The target was a BON domain-containing protein from Cyanobacteriota.

Target sequence: MGWLKRLFGLEKPQNQQATVQAPDQPQQSYTVPAAPQTPDIPPERLGLSGEYDQSGLAKRVALAFDEDAEVADLDRVWVAQTGGTVVLKGDVPSQDKLNKLVSIAKGTYGATGVETDQVNVG

Starting minibinder sequence: SEERRLRRALREMRRLARGMIIPGMARYGRALIELVEAAKSPRDRQDFINNFYDLMRDYRRRLAQ

The two are predicted to dock like this:
């Protein structure tokens, strides 16, 4: 049971469709528009498929955790967000595991900080 | 008062989390409620409340599948 499924009831993307819609790629209608139709999405609200998602950062962090063999199987720790700050909560078995979670979270597009004050190690 | 409104919100969130039948999402809902209780600012508290109701929307969508 991965992080996306455990926390959000979502299946991990099986191919690169979500990554093809990465935030650095423009989202344009193929109809020739006279005006811009794609609103700017704050980086922390960018969803797994490029849509506006209030929890977009948390979901993208959870996907990154699912893709890392050292942390993918942790199931007593949760990830949330406040603005662009990633918030971890729960229990991790070692400081090395916590350090890995923090490193991944800091590297996620839209993350401006990581809080771990509600994480117990051991 | 603001504290009374918070207590009402927490009661409703706890009621909703108790009714969840997907265990992982229910545990996450309870973790989010604890974050609401521990929040350091009104802004953080509102953000965690918003996270909880986003979870509820995802939960209902999951049940519809």
């Amino acid at each position: 049971m991965g992080w996306l499924k455990r926390l959000f009831g979502l299946e991990k993307p099986q191919n690169q469709q979500a990554t093809v819609q990465a935030p650095d790629q423009p989202q344009q209608s193929y109809t020739v528009p006279a005006a811009p139709q794609t609103p700017d999405i704050p980086p922390e609200r960018l969803g797994l498929s490029g849509e506006y998602d209030q929890s977009g950062l948390a979901k993208r962090v959870a996907l990154a955790f699912d893709e890392d063999a050292e942390v993918a199987d942790l199931d007593r720790v949760w990830v949330a967000q406040t603005g662009g700050t990633v918030v971890l909560k729960g229990d991790v078995p070692s400081q090395d595991k916590l350090n890995k979670l923090v490193s991944i979270a800091k590297g996620t597009y839209g993350a401006t900080g990581v809080e771990t004050d509600q994480v117990n190690v051991g | 008062s603001e504290e009374r409104r918070l207590r009402r919100a927490l009661r409703e969130m706890r009621r909703l989390a108790r009714g969840m039948i997907i265990p992982g999402m229910a545990r996450y809902g309870r973790a989010l409620i604890e974050l609401v209780e521990a929040a350091k600012s009104p802004r953080d508290r509102q953000d965690f409340i918003n996270n909880f109701y986003d979870l509820m929307r995802d939960y209902r969508r999951r049940l519809a599948q």

All structures and binding effects described here were computed, not measured.

What happened to predicted binding with Arg57→Pro/Asp58→Asn was that it fell sharply. In the binder's third helix, Asp58 had formed a salt bridge with target Lys59, whereas the neutral Asn only grazed target Phe8 and Leu10. Arg57 had hardly touched the target, but proline lacks the backbone NH that a helix needs for its hydrogen bonds. Helix strain and the lost charge pair may both have contributed, and the starting design remained the current lead.

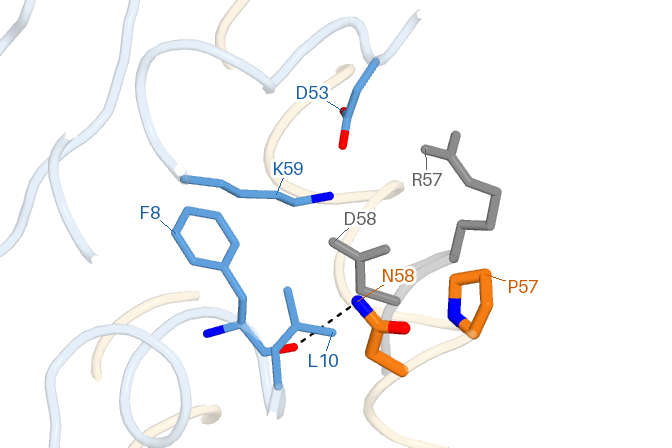
Arg57→Pro/Asp58→Asn near target Phe8, Leu10, Asp53 and Lys59, with old side chains in gray, new ones in orange and target residues in blue. The close-ups each come from a single predicted structure, whose polar contacts are dashed; only those that persist from model to model count as bonds in the text.

The Gly24→Ser/Arg27→Met change helped predicted binding. In the second helix, Ser24 rested against target Arg6 and hydrogen-bonded to its backbone, although binder Met25 lost its own backbone bond there. Met27 lay against target Trp78, which Arg27 had only brushed, and a flexible nonpolar side chain is a natural partner for an indole ring. This mutant alone could not show which mutation mattered, and both were carried into the current lead.

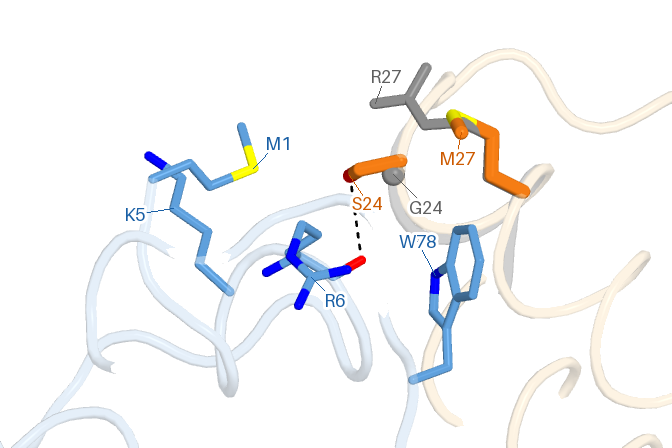
Gly24→Ser/Arg27→Met with target Met1, Lys5, Arg6 and Trp78.

Introducing Tyr28→Leu/Asp47→Ile into the binder greatly lowered its predicted affinity. Tyr28, in the second helix, had nestled among target Leu7, Phe8, Trp78 and Val79 and hydrogen-bonded to the Val79 backbone. Asp47, in the third, had hydrogen-bonded to target Thr82 and the backbone of Gly83. Neither new side chain can make such bonds, which may explain the loss, but the mutant could not be placed reliably on the target. It was dropped.

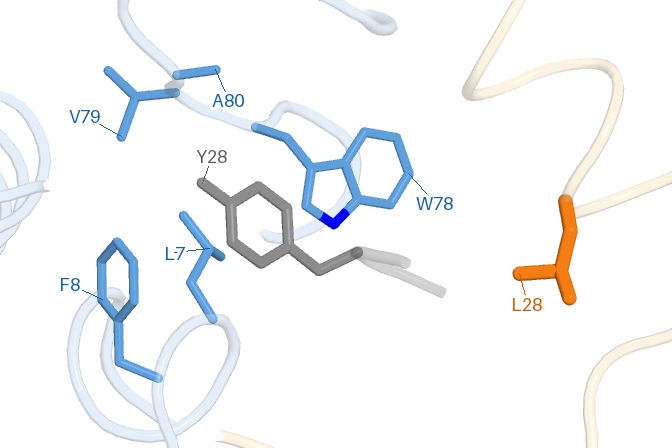
Tyr28→Leu laid onto the earlier design's pose, with target Leu7, Phe8, Trp78, Val79 and Ala80.

With Asp54→Gly, what came out was an improvement in modelled binding. This third-helix aspartate had hydrogen-bonded to target Ser55, but it also sat close to the negative charge of target Asp53. Glycine made no lasting contact, so relief from repulsion probably outweighed both the lost bond and glycine's poor fit in helices. Gly54 joined the current lead.

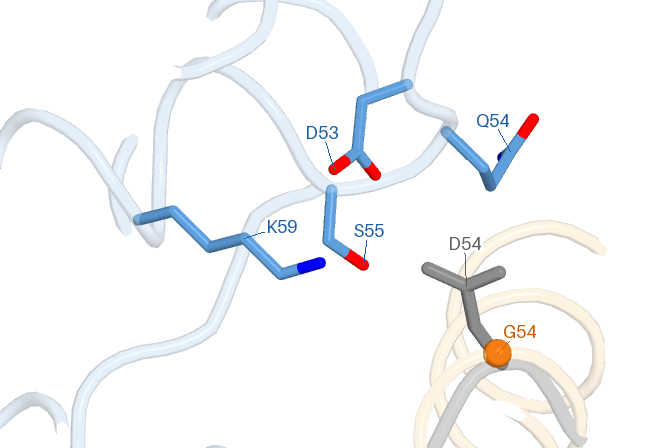
Asp54→Gly with target Asp53, Gln54, Ser55 and Lys59.

With Lys40→His/Arg62→Leu, computed binding went down steeply. Lys40, in the loop between the second and third helices, had made a salt bridge with target Asp117, and Arg62, late in the third helix, had leaned on target Gly9. Neither replacement held a stable contact. Either loss could have been responsible, and the current lead was kept.

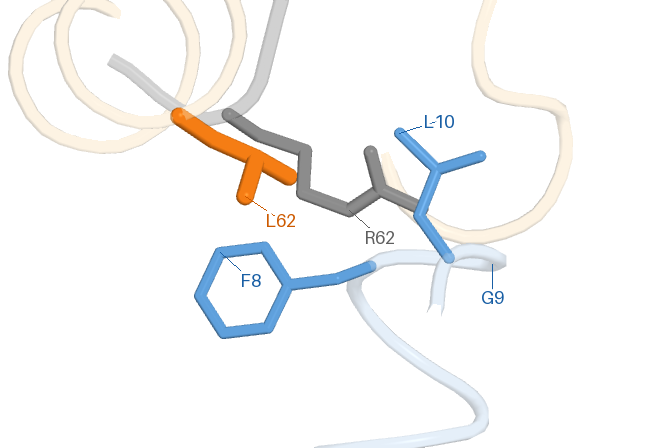
Arg62→Leu with target Phe8, Gly9 and Leu10.

The Met27→Val/Tyr28→Phe change badly hurt predicted binding and was discarded. No trustworthy bound structure emerged, so only the old contacts offered clues. Phenylalanine keeps the ring of Tyr28 but lacks the hydroxyl for bonding to the backbone of target Val79. Valine is shorter than methionine and less comfortable in a helix, so it may also have fitted poorly beside target Trp78.

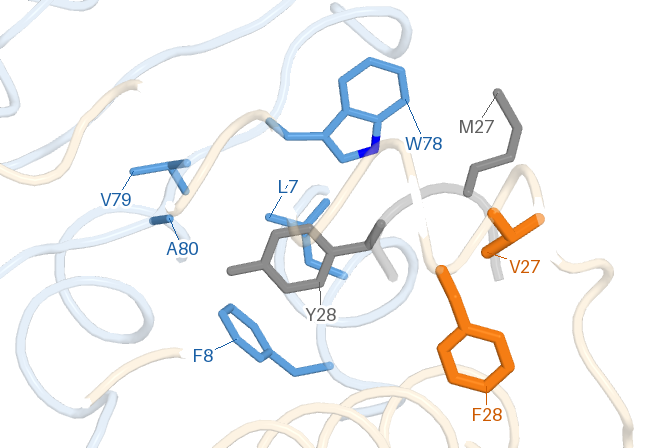
Met27→Val/Tyr28→Phe laid onto the earlier design's pose, with target Leu7, Phe8, Trp78, Val79 and Ala80.

Introducing Ser24→Gly/Met27→Gln left the binder's expected affinity about where it was. The serine's hydrogen bond to target Arg6 disappeared, but binder Met25 regained its backbone bond to that residue, and binder Asn51 picked up a bond to target Ser55. Gln27 still lay against target Trp78, suggesting that a long, uncharged side chain could serve even with a polar tip. The current lead kept Ser24 and Met27.

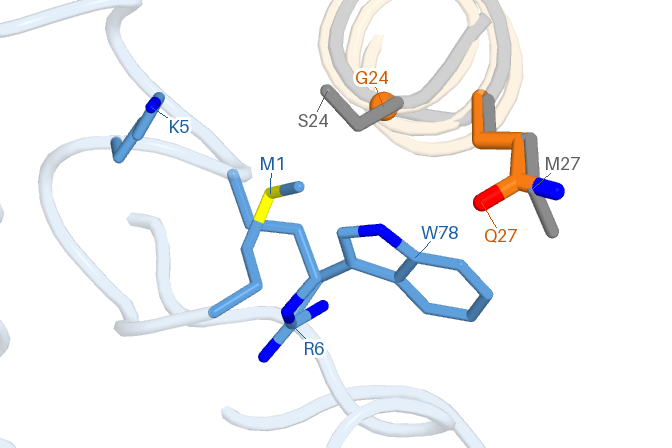
Ser24→Gly/Met27→Gln with target Met1, Lys5, Arg6 and Trp78.

Putting in Asp44→Arg/Asp58→Asn gave a large decline in predicted binding. In the third helix, Arg44 traded a hydrogen bond to target Thr82 for a salt bridge with target Glu115. Asn58 gave up the bridge to target Lys59, instead touching target Phe8 and bonding to its backbone. Elsewhere, binder Ser24 lost its bond to target Arg6, binder Met25 came off target Phe8, and binder Arg62 approached the like charge of target Lys5. The new contacts apparently did not cover these costs, and the mutant was set aside.

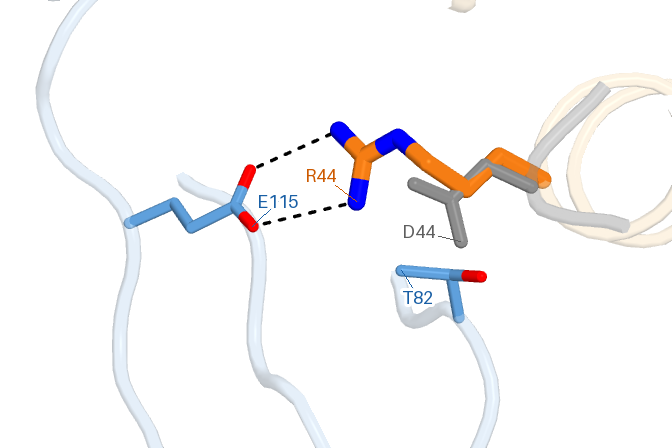
Asp44→Arg with target Thr82 and Glu115.

What happened to modelled binding with Glu2→Phe was that it stayed put. This first-helix position had no persistent contact with the target before or after, so the ring seemingly had nothing to bind. The mutation was not kept.

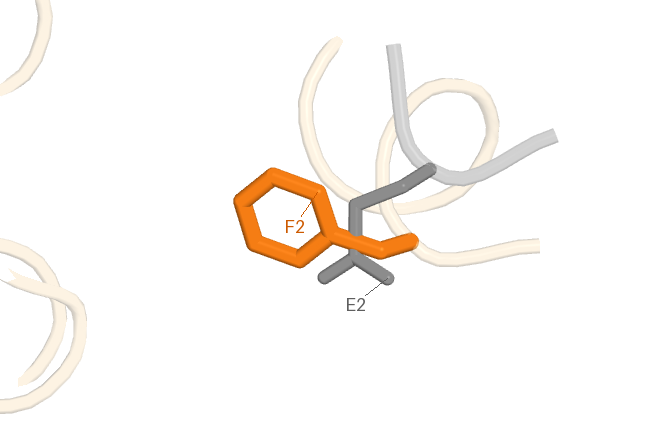
Glu2→Phe, with no target residue near enough to be drawn.

The Met27→Ala/Asp58→Asn change hurt predicted binding. Ala27 still touched target Trp78, though alanine offers much less surface, and Asn58 only skimmed target Phe8 and Lys59, with no salt bridge. Every mutant carrying Asn58 had lost ground, which cast suspicion on it, but each had another mutation alongside. The current lead stayed as it was.

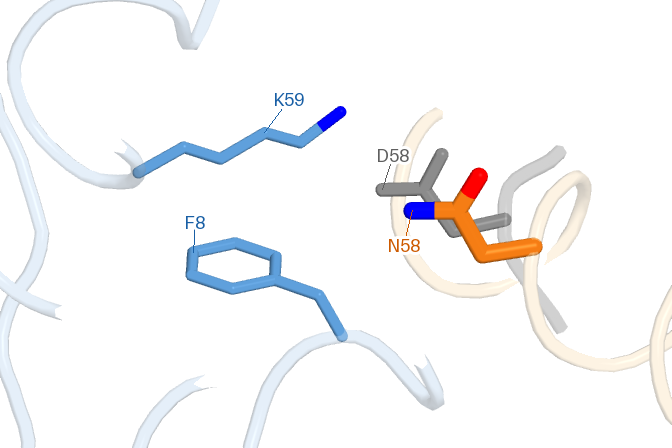
Asp58→Asn with target Phe8 and Lys59.

Introducing Ser24→Gly by itself kept the computed affinity roughly level. Again the serine's bond to target Arg6 gave way to a backbone bond from binder Met25, and binder Asn51 reached target Ser55. The two arrangements looked interchangeable, which pointed to Arg27→Met as the likely source of the earlier gain from Gly24→Ser/Arg27→Met. Ser24 remained in the current lead.

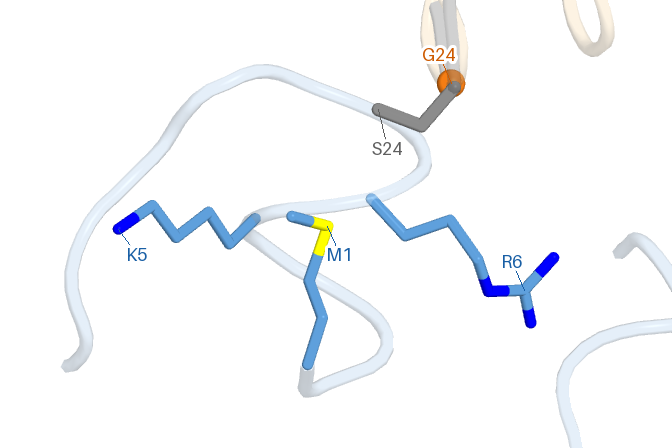
Ser24→Gly with target Met1, Lys5 and Arg6.

With Asn51→Gln/Asp58→His, the result was an improvement in predicted binding. In the third helix, Gln51 kept the hydrogen bond to the backbone of target Gln81 and, being longer, also packed against that residue. His58 replaced the salt bridge to target Lys59 with a hydrogen bond and settled against target Phe8, Leu10 and Lys59. A polar ring plausibly suited this mix of greasy and charged neighbors.

Nearby, binder Phe48 reached target Ala80 and binder Lys40 added a salt bridge to target Glu115, although binder Asp47 came off target Thr82 and binder Arg62 moved near the positive target Lys5. Neither mutation was tested alone, and both entered the current lead.

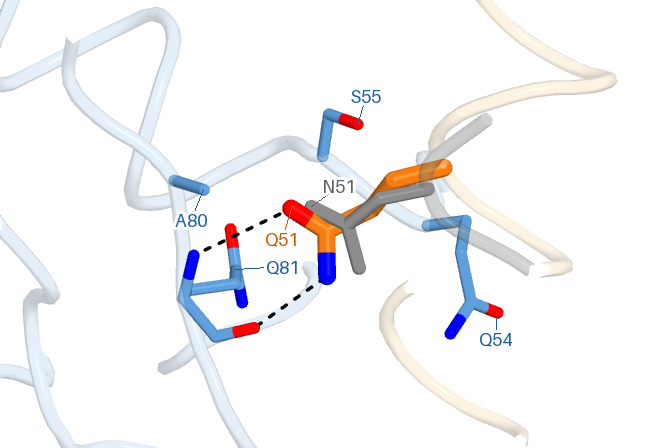
Asn51→Gln with target Gln54, Ser55, Ala80 and Gln81.

With Asp47→Tyr/Leu55→Val, expected binding went far down. Asp47 had by now formed a salt bridge with target Arg45 and hydrogen bonds to target Gln54 and the Gly83 backbone, a polar site where a bulky neutral ring would probably fit badly. Leu55 had only grazed target Leu7, but valine could have weakened the third helix. The mutant had no dependable binding pose in which to check either idea, and it was dropped.

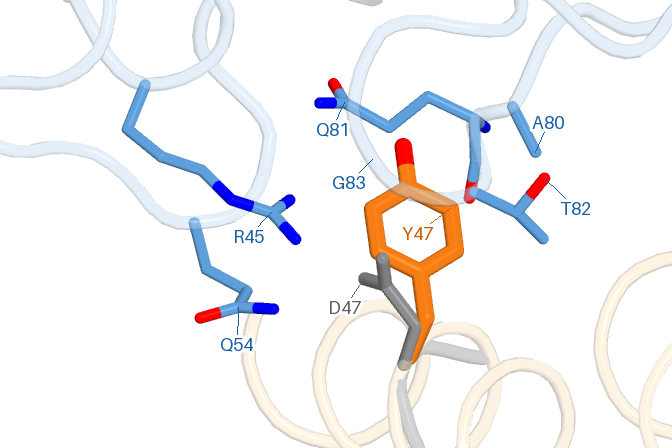
Asp47→Tyr laid onto the earlier design's pose, with target Arg45, Gln54, Thr82 and Gly83 among the residues drawn.

The Gln51→Val change severely hurt predicted binding and left the binder's placement uncertain. Valine's short, branched side chain cannot reproduce the hydrogen bond to the backbone of target Gln81 that both asparagine and glutamine had made. That suggested a need for a polar amide here, though poorer helix formation may have contributed. Gln51 stayed.

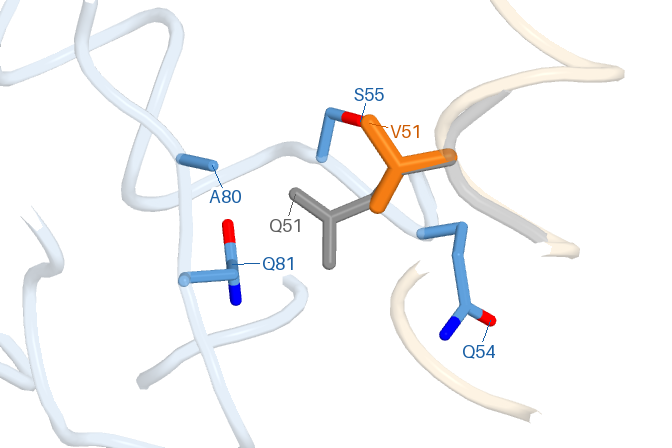
Gln51→Val laid onto the earlier design's pose, with target Gln54, Ser55, Ala80 and Gln81.

Introducing Asp44→Ile/Phe48→Ile sharply lowered the modelled affinity. Asp44 had rested on target Thr82, while Phe48 had covered target Ala80, Thr82 and Val87. Isoleucine may have been unable to fill in for the broad ring, and both mutations put beta-branched residues into the third helix. No convincing complex was obtained, so the cause stayed open, and neither mutation was kept.

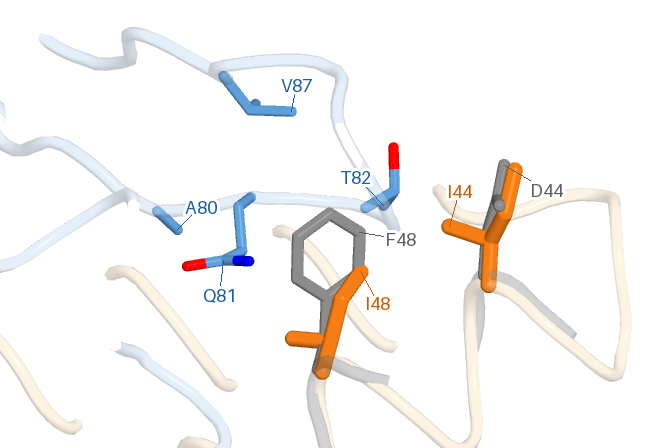
Asp44→Ile/Phe48→Ile laid onto the earlier design's pose, with target Ala80, Gln81, Thr82 and Val87.

Putting in Lys40→Ala gave no real shift in predicted binding, even though the loop lost its salt bridges to target Glu115 and Asp117. Surface charge pairs often add little because water competes for them. The earlier drop with Lys40→His/Arg62→Leu therefore more likely came from Arg62→Leu or from histidine itself, although the current lead had changed in between. Lys40 was retained.

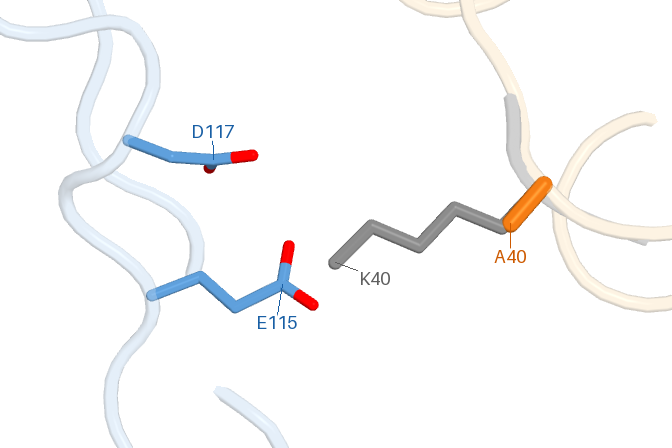
Lys40→Ala with target Glu115 and Asp117.

The best design overall carried Gly24→Ser/Arg27→Met/Asn51→Gln/Asp54→Gly/Asp58→His. It was predicted to bind far better than the starting design, with a confidently modelled interface.

Final sequence: SEERRLRRALREMRRLARGMIIPSMAMYGRALIELVEAAKSPRDRQDFINQFYGLMRHYRRRLAQ

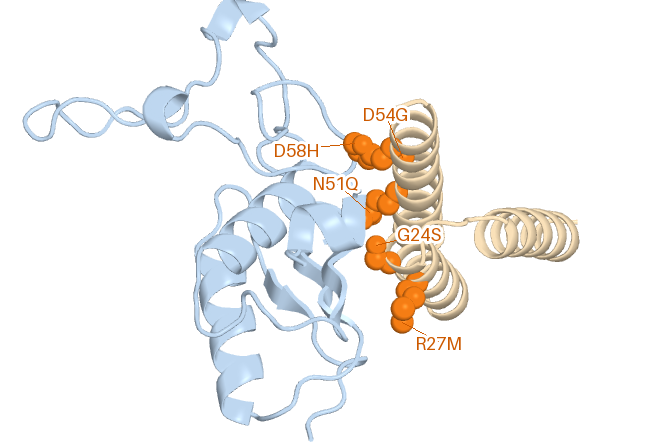
The whole final complex, with the target in pale blue, the binder in pale orange and side chains that differ from the start as orange spheres.

Taken together, the predictions favored a binder that gripped this target with its second and third helices. On the second, they favored tyrosine at 28, offering a ring to the patch around target Leu7, Phe8 and Trp78 and a hydroxyl to the Val79 backbone. Next to it, they favored a long, uncharged residue at 27, methionine or glutamine, against target Trp78. Binder Met25, Ala31, Glu34 and Leu35 also lined the interface but were never varied.

On the third helix, the favored set was aspartate at 44 and 47 near target Thr82 and Arg45, phenylalanine at 48 over target Ala80 and Val87, an amide at 51 for the backbone of target Gln81, and histidine at 58 between target Phe8 and Lys59, with arginine kept at 62. Of these, only position 51 was tested alone. Binder positions 2, 24 and 40 each tolerated a substitution. The predictions argued against a negative charge at binder position 54 beside target Asp53 and against valine at 51. Less certainly, since the evidence came from paired mutations, they also disfavored asparagine at 58, proline within the third helix, and replacements that stripped the hydrogen-bonding groups from binder Tyr28 or Asp47.